Researcher: Which surface does this nanobody cover on its target, a phage gp6-like head-tail connector protein from Clostridia?

Target sequence: MAYATYDFYQESFGGNAISQADFDRFAKRASEYLDLVTHGRAAFYWDDEDLVKKACCAVAEAIKINEEGGGVVAESVGKITRNYAAGITNTPNEEERLSIAVCRYLLPTGLLYLGV

Starting nanobody: QLQLVESGGGLVQPGGSLRLSCEASGSTFGFSILAWYRQAPGKQRELVAWITSGESTSYADSVKGRFTISRDNAKNTVYLQMNSLRPEDTAIYYCAAVPIFLLPLIIHWGKGTPVTVSS

Computed backbone of the complex, before any changes:
């Protein structure tokens, strides 16, 4: 289940990078990422529900960009290849894109604090 | 080990200025976000400003036009220039750092630097 609908994405977030046909797929992946990062607490944030929905949209766009960019420099380069060997699935640039997308909307919420 | 060290706080009169700095050290991959929060007595901690590694910025409405956040990526240092200070800006100001990798999510906090705006 996704935190944002396509109507919200188009009308409130103002997004145009994801087609209607693809939106639910990316929004579901974005919602799963937000749940992992917030330890499920995003689902219970009621003070300003639009912040979680906007985070979902921003992360969905970041995931789409990462997927289309491929993400990894080929075998001719040492350090990025070694990061894959260590089990890292995204490059640092791809992770940074995700981190910024999350933080733009969730830093004000308190959802990114660990523990109580 | 990661450390965040704030400095620059103090007592200042209304209309005055202070410049806070925070040096973040000990991270191999750096930080996607460096931020300033503040907490007045009896209040919840609130986000004041943040800046990305690409130097995009955002501000709380209460400080727009008066505060400027900046960073020096070579030093992993974030600054908060606070101008036209008001008594309601009185708080402990905390530096926060968000790593590039959010899984696991660990936001790193400084110990805080007090700012008092009073005549």
């Amino acid at each position: 289940m996704a935190y944002a609908t396509y109507d919200f994405y188009q009308e409130s977030f103002g997004g145009n990078a994801i087609s209607q046909a693809d939106f639910d797929r990316f929004a579901k992946r974005a919602s799963e990422y937000l749940d992992l990062v917030t330890h499920g607490r995003a689902a219970f944030y009621w003070d300003d529900e639009d912040l979680v929905k906007k985070a979902c949209c921003a992360v969905a766009e970041a995931i789409k960009i990462n997927e289309e960019g491929g993400g990894v420099v080929a075998e001719s380069v040492g350090k990025i290849t070694r990061n894959y060997a260590a089990g890292i699935t995204n490059t640092p640039n791809e992770e940074e894109r995700l981190s910024i997308a999350v933080c733009r909307y969730l830093l004000p919420t308190g959802l990114l604090y660990l523990g109580v | 080990q990661l450390q965040l060290v704030e400095s620059g706080g103090g007592l200042v009169q209304p209309g005055g200025s202070l410049r806070l700095s925070c040096e973040a050290s000990g991270s191999t991959f750096g930080f996607s976000i460096l931020a300033w929060y503040r907490q007045a007595p009896g209040k919840q901690r609130e986000l004041v400003a943040w800046i990305t590694s690409g130097e995009s910025t955002s501000y709380a409405d209460s400080v727009k036009g008066r505060f400027t956040i900046s960073r020096d990526n070579a030093k992993n240092t974030v600054y908060l220039q606070m101008n036209s200070l008001r008594p309601e800006d009185t708080a402990i100001y905390y530096c926060a750092a968000v790593p590039i990798f959010l899984l696991p999510l660990i936001i790193h906090w400084g110990k805080g630097t007090p700012v008092t705006v009073s005549s």

Modeller: Mainly a helix near the C-terminus, with both charged and nonpolar side chains, and the hydrophobic stretch after it. All structures and binding outcomes here are computed predictions, not measurements. Numbering is sequential along each chain, without an antibody scheme.

Researcher: The first trial is S32I+L105P. Binder Ser32 in CDR1 hydrogen-bonds to target Ser99, and Leu105 in CDR3 rests against target Val37, Leu112 and Leu114. What happens?

Modeller: It is predicted to bind worse, and no reliable pose emerges. Losing the hydroxyl or constraining CDR3 with proline could each be responsible.

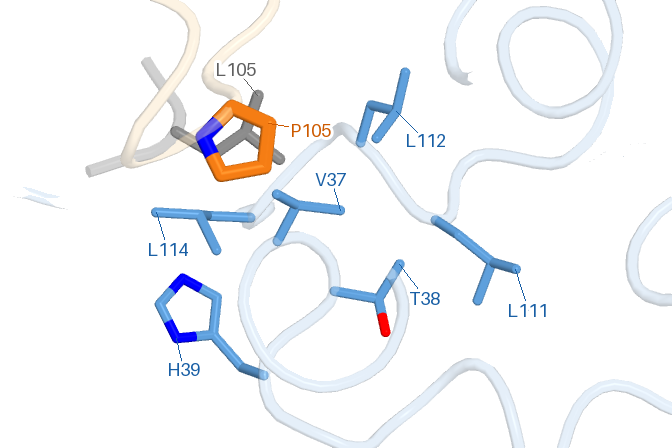
L105P near target Val37, Leu112 and Leu114, with the old side chain gray, the new one orange and target residues blue. Throughout, dashed lines are the polar contacts of just the one model drawn; the text goes by what most predictions agree on, which may be fewer bonds.

Researcher: And T52Y+I100N? Thr52 in CDR2 touches target Ile100, while the binder's own Ile100, in CDR3, lies against target Glu95 and Glu96.

Modeller: The calculation disfavors it and cannot place it confidently. Tyrosine may crowd the helix, or asparagine may supply too little nonpolar surface.

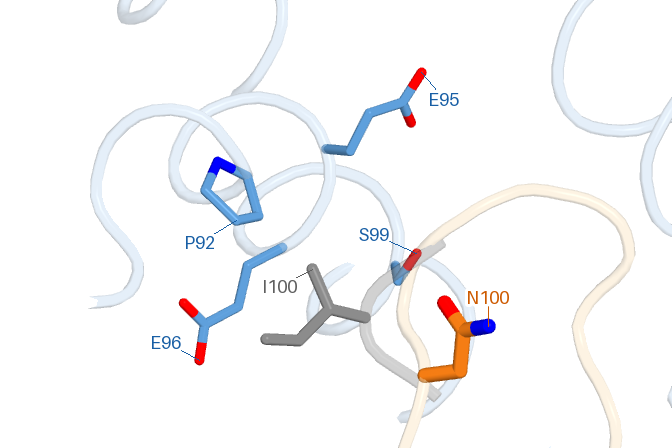
I100N beside target Pro92, Glu95 and Glu96.

Researcher: What about S56E+L103G? Ser56 in CDR2 has no stable contact, and Leu103 in CDR3 meets target Tyr33, Leu36 and Val37.

Modeller: This pair is predicted to bind better and becomes the current lead. Glu56 forms a salt bridge with target Arg104, while Gly103 only grazes target Glu95. The binder shifts, bringing its Phe29 onto target Pro92 and breaking Ser32's hydrogen bond. The charge pair, a more flexible loop, or both may explain the gain.

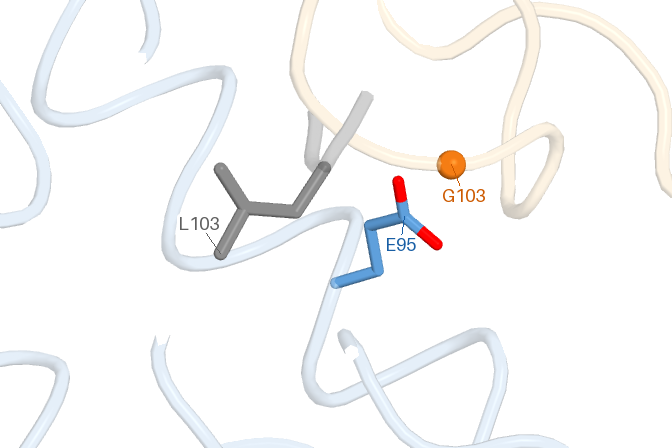
L103G near target Glu95, with the old binder laid onto the new pose.

Researcher: On that lead, how does S32I+S53N fare? Ser32 now leans on target Glu96, to which Ser53 in CDR2 hydrogen-bonds.

Modeller: Predicted binding is worse. Asn53 keeps the bond and Ile32 touches target Glu96, Ser99 and Ile100, but contacts with target Thr91 and Pro92 are lost. The added bulk may displace neighbouring binder residues.

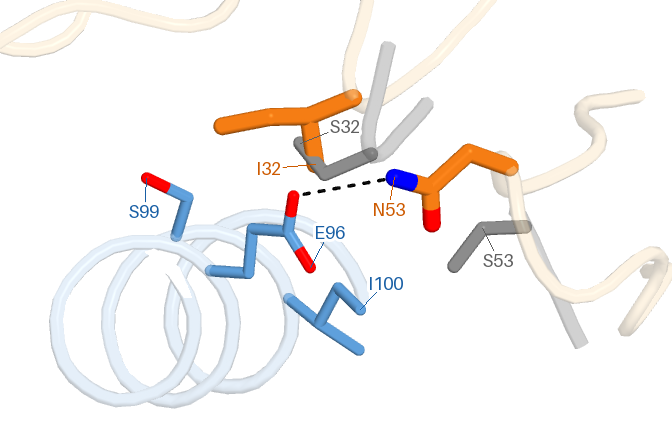
S32I+S53N with target Glu96, Ser99 and Ile100.

Researcher: Take G30R+I100V. Gly30 in CDR1 has no regular partner, and binder Ile100 sits against target Pro92 and Glu96.

Modeller: That is strongly disfavored by the calculation. Without a dependable pose, contacts cannot say which mutation is responsible.

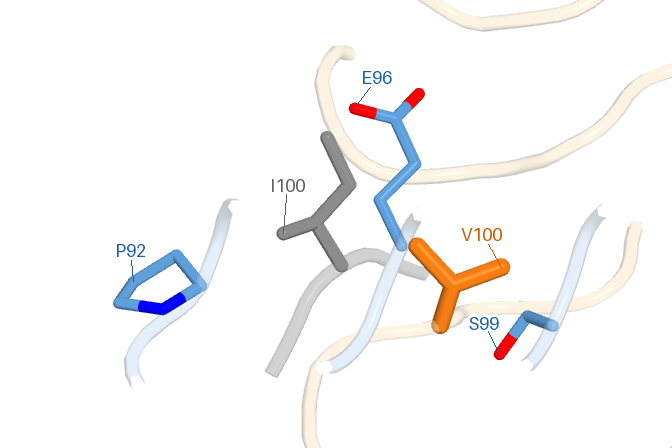
I100V near target Pro92, Glu96 and Ser99.

Researcher: What of S32I+S53N+L102R? Both serines contact target Glu96, and Leu102 in CDR3 just brushes target Glu95.

Modeller: It is predicted to bind worse. Ile32 and Asn53 repeat their earlier contacts, and binder Ile100 comes off target Pro92 and Glu96. Arg102 forms no salt bridge with target Glu95, so its charge apparently offers little compensation.

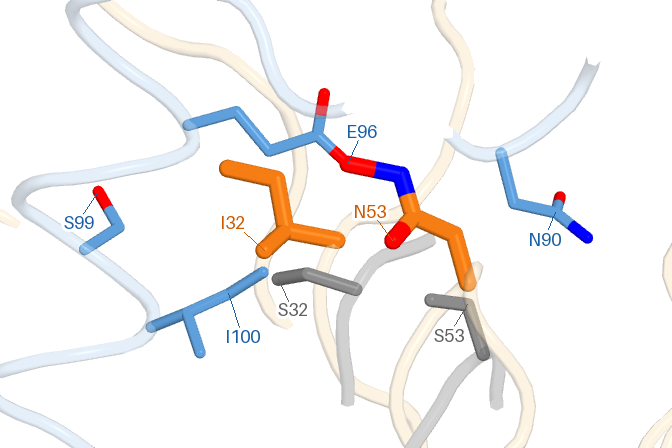
S32I+S53N among target Asn90, Glu96, Ser99 and Ile100.

Researcher: And S32I+P104L? Ser32 touches target Glu96, and Pro104 in CDR3 rests on target Leu36.

Modeller: The calculation disfavors it. Ile32 adds target Ser99, but Leu104 leaves Leu36, the pose moves, and binder Phe101 loses target Thr91 and Pro92. Proline's rigid ring may have been helping to shape CDR3.

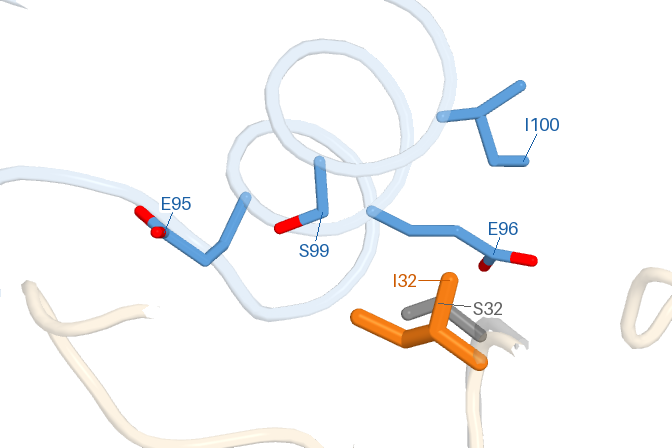
S32I beside target Glu95, Glu96 and Ser99.

Researcher: G30R+F31I+L34M changes three CDR1 residues, none in steady contact with the target. What is the result?

Modeller: It is favored by the calculation, and all three carry forward. Arg30 forms salt bridges with target Glu75 and Glu96, and hydrogen-bonds to target Asn93 and the Pro92 backbone. Ile31 scarcely reaches Glu96, and Met34 has no lasting contact. A positive charge among acidic residues is a plausible reason, though this trial does not isolate it.

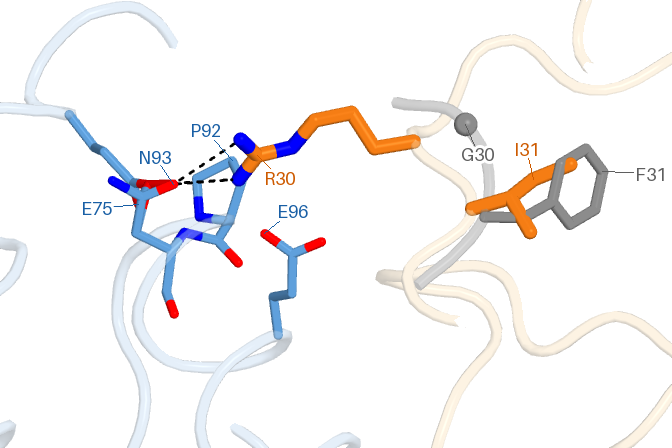
G30R+F31I with target Glu75, Pro92, Asn93 and Glu96.

Researcher: How about T52D+L105P+I107V? Thr52 touches target Ile100, and Leu105 now spans target Val37, Ser99, Val102, Cys103 and Leu112. Ile107 in CDR3 meets target Leu112 and Tyr113.

Modeller: It is predicted to bind far worse than the current lead, with no trustworthy pose. A charge beside an isoleucine and smaller side chains on a hydrophobic patch could all be costly.

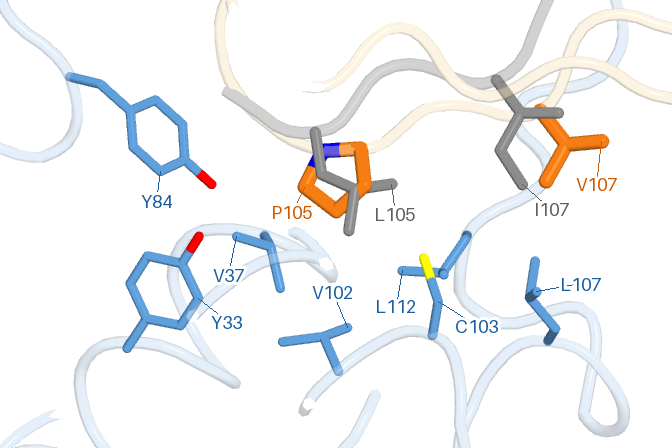
L105P+I107V near target Val37, Val102, Cys103 and Leu112.

Researcher: Consider S32I+P104L+L105P. Ser32 contacts target Glu96, Pro104 contacts target Leu36, and Leu105 covers that same patch.

Modeller: Binding is predicted to be worse. In a shifted pose, Ile32 adds target Ser99 and Leu104 retains Leu36, but Pro105 reaches only Ser99. Binder Arg30 also loses its bond to target Asn93. Reduced hydrophobic coverage probably contributes.

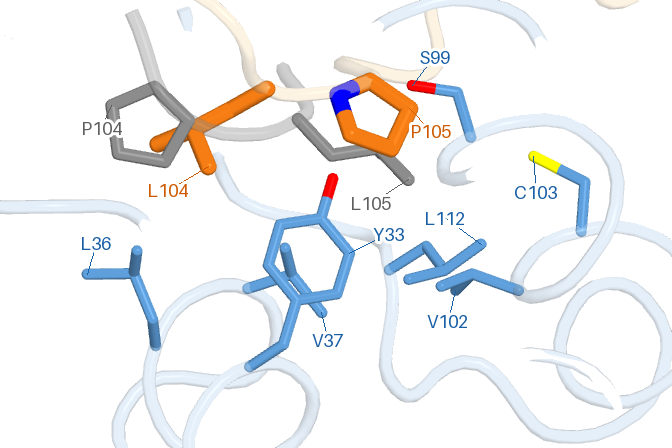
P104L+L105P with target Leu36, Val37, Ser99 and Leu112.

Researcher: And I100V+P104L? Binder Ile100 lies along target Pro92, Glu95 and Glu96, with Pro104 on target Leu36.

Modeller: The pair is disfavored by the calculation. Val100 keeps the same partners, while Leu104 gives up Leu36 and only skims target Glu95. Valine's smaller surface or an altered loop shape might account for it.

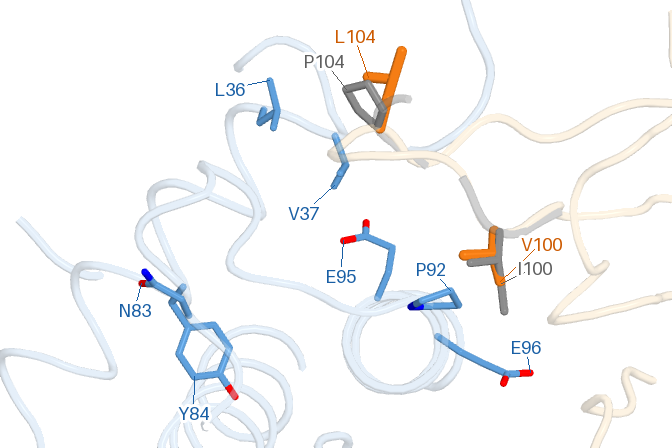
I100V+P104L near target Leu36, Pro92, Glu95 and Glu96.

Researcher: What does F101P+P104L+I106L do in CDR3? Phe101 touches target Pro92, Pro104 touches target Leu36, and Ile106 has no consistent partner.

Modeller: It is predicted to bind worse. The binder repositions, with Pro101 on target Glu95, Leu106 on target Gly115 and Val116, and Leu104 disengaged. Binder Leu105 loses target Val37 and Val102, so relocating the proline may bend the loop away from useful packing.

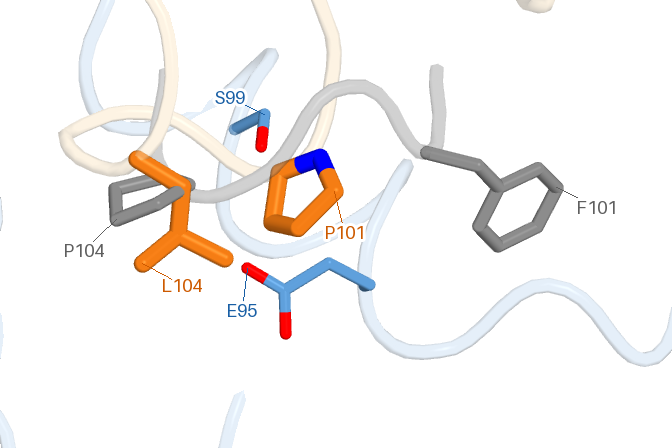
F101P+P104L near target Glu95 and Ser99, with the old binder laid onto the new pose.

Researcher: Next is I31Y+E56W. Ile31 hardly touches target Glu96, and Glu56 pairs with target Arg104.

Modeller: The calculation disfavors it heavily and finds no convincing pose. Tryptophan cannot make that salt bridge, a likely cost, although either new aromatic ring could also crowd the interface.

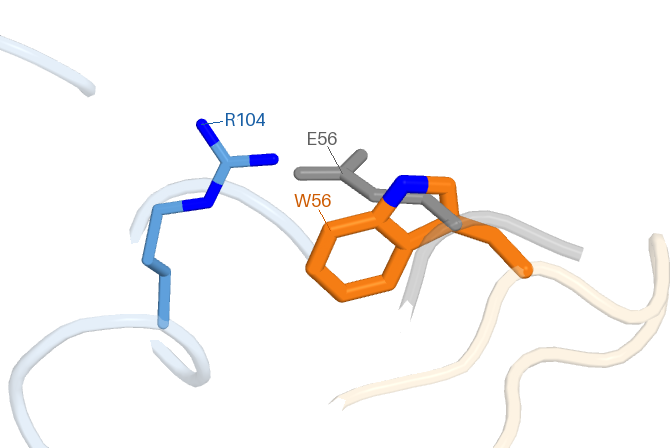
E56W beside target Arg104.

Researcher: And R30S+I100Y? Arg30 engages target Glu75, Pro92, Asn93 and Glu96, and binder Ile100 contacts target Pro92, Glu95 and Glu96.

Modeller: Predicted binding is far worse. Ser30 holds no stable contact, and Tyr100 keeps only Glu96, adding a hydrogen bond to it. That bond seems a poor exchange for the lost salt bridges and packing.

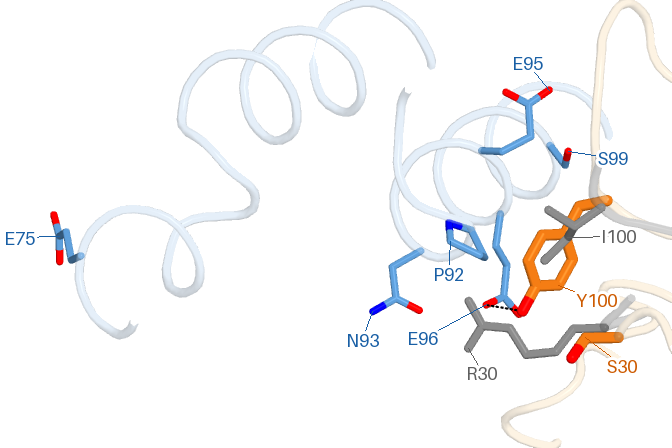
R30S+I100Y with target Glu75, Pro92, Asn93 and Glu96.

Researcher: What about I33Q+F101K? Ile33 in CDR1 sits against target Ile100 and Cys103, and Phe101 against target Pro92.

Modeller: This design is predicted to bind better and becomes the current lead. Gln33 keeps both contacts and adds a hydrogen bond to target Ser99, while Lys101 merely brushes target Glu95. Binder Ser32 gains a hydrogen bond to target Glu96 and binder Trp50 reaches target Ile100, although Arg30 loses its links to Asn93 and Glu96. Glutamine may suit this mixed surface because its stem packs while its amide bonds, but lysine's share is unresolved.

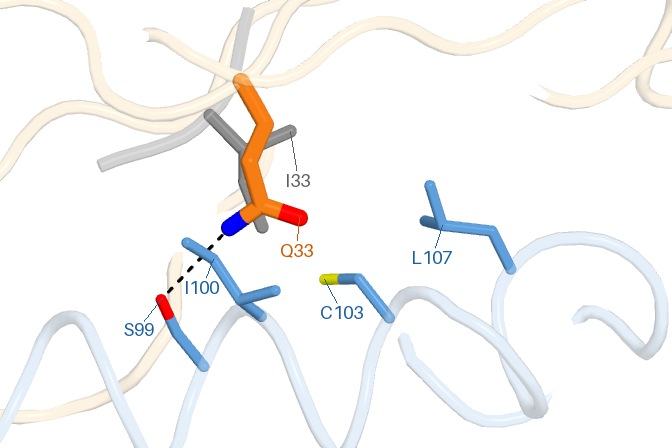
I33Q with target Ser99, Ile100 and Cys103.

Researcher: How does S32I+I107V compare? Ser32 has that bond to target Glu96, and binder Ile107 touches target Leu112.

Modeller: It is strongly disfavored by the calculation. The pose changes and Ile32 loses steady contact, though Val107 touches target Leu112 and Tyr113. The missing hydrogen bond may be part of the cost.

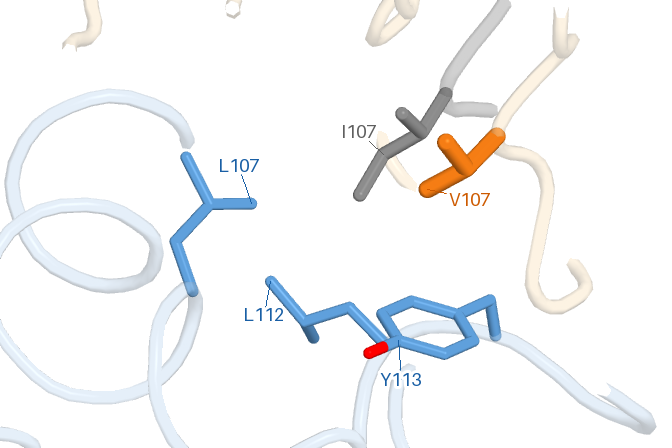
I107V near target Leu107, Leu112 and Tyr113.

Researcher: And L105P+I107V? In the current lead, Leu105 rests on target Ser99 and Ile107 on target Leu112.

Modeller: It is predicted to bind far worse, and its placement is uncertain. Both side chains shrink and proline removes a backbone hydrogen-bond donor, which may unsettle CDR3.

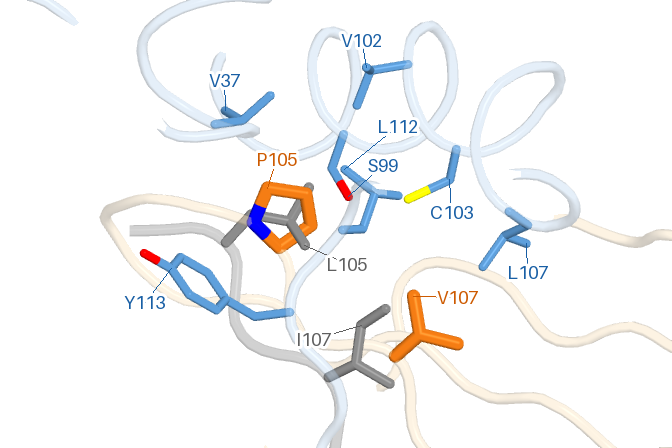
L105P+I107V near target Ser99, Leu112 and Tyr113.

Researcher: What about S53N+L105P+I107V, which changes those same residues plus Ser53, a hydrogen-bond partner of target Glu96?

Modeller: The calculation disfavors it against the current lead. Asn53 keeps the bond, Pro105 moves to target Val37 and Val107 to target Tyr113, while binder Ser32 loses Glu96. Adding S53N appears to soften the previous trial's loss, but the contacts do not explain why.

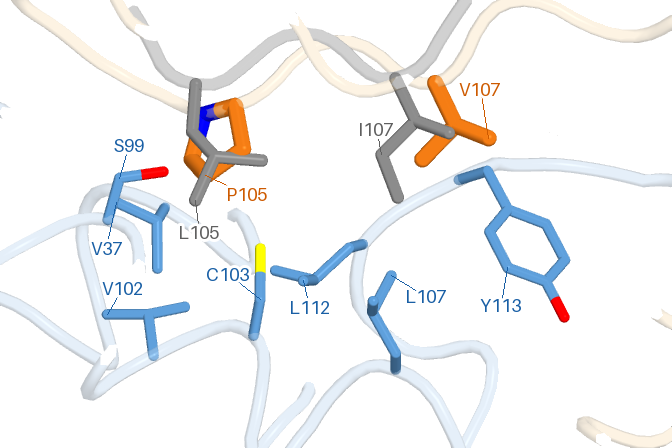
L105P+I107V with target Val37, Ser99, Leu112 and Tyr113.

Researcher: And Q33I+I107V? Gln33 bonds to target Ser99 and touches target Ile100 and Cys103, while Ile107 meets target Leu112.

Modeller: Much worse binding is predicted. Both new residues keep the packing partners, but isoleucine cannot bond to Ser99. Binder Ser32 also loses its bond to target Glu96, and Trp50 leaves target Ile100. Glutamine may support those neighbouring contacts, though valine could share the blame.

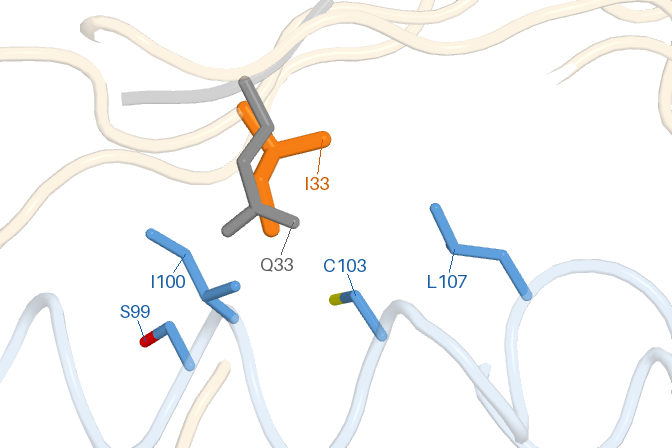
Q33I beside target Ser99, Ile100 and Cys103.

Researcher: Which design comes out best overall?

Modeller: The one carrying G30R+F31I+I33Q+L34M+S56E+F101K+L103G. It is predicted to bind far better than the start, with a confidently modelled interface.

Its sequence is: QLQLVESGGGLVQPGGSLRLSCEASGSTFRISQMAWYRQAPGKQRELVAWITSGEETSYADSVKGRFTISRDNAKNTVYLQMNSLRPEDTAIYYCAAVPIKLGPLIIHWGKGTPVTVSS

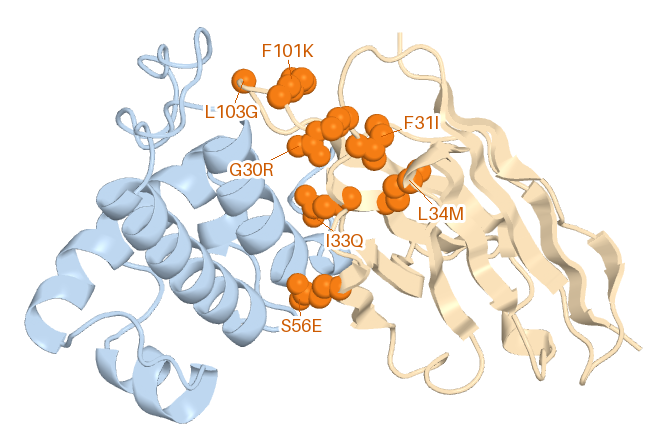
The final complex, with the target pale blue, the binder pale orange and side chains that differ from the start as orange spheres.

Researcher: So what does this target want from a binder?

Modeller: The predictions favor polar partners along its helix: binder Ser32 and Ser53 for target Glu96, Gln33 for target Ser99, and acidic Glu56 for target Arg104. Binder Arg30 arrives in a favored trial, though it is not among the final design's main contacts.

They also favor nonpolar packing around those bonds. Binder Trp50 and Thr52 cover target Ile100, binder Ile100 and Leu102 cover target Pro92, and Leu105 and Ile107 meet target Ser99 and Leu112, respectively. Framework residues Tyr37, Arg45, Leu47 and Trp109, never varied here, together contact target Leu107, Pro108, Tyr113 and Val116.

The calculation disfavors every design containing S32I, P104L, L105P or I107V, and every one that replaces binder Ile100 or Glu56. These mutations always come with others, so their individual costs are uncertain, but the predictions favor avoiding them.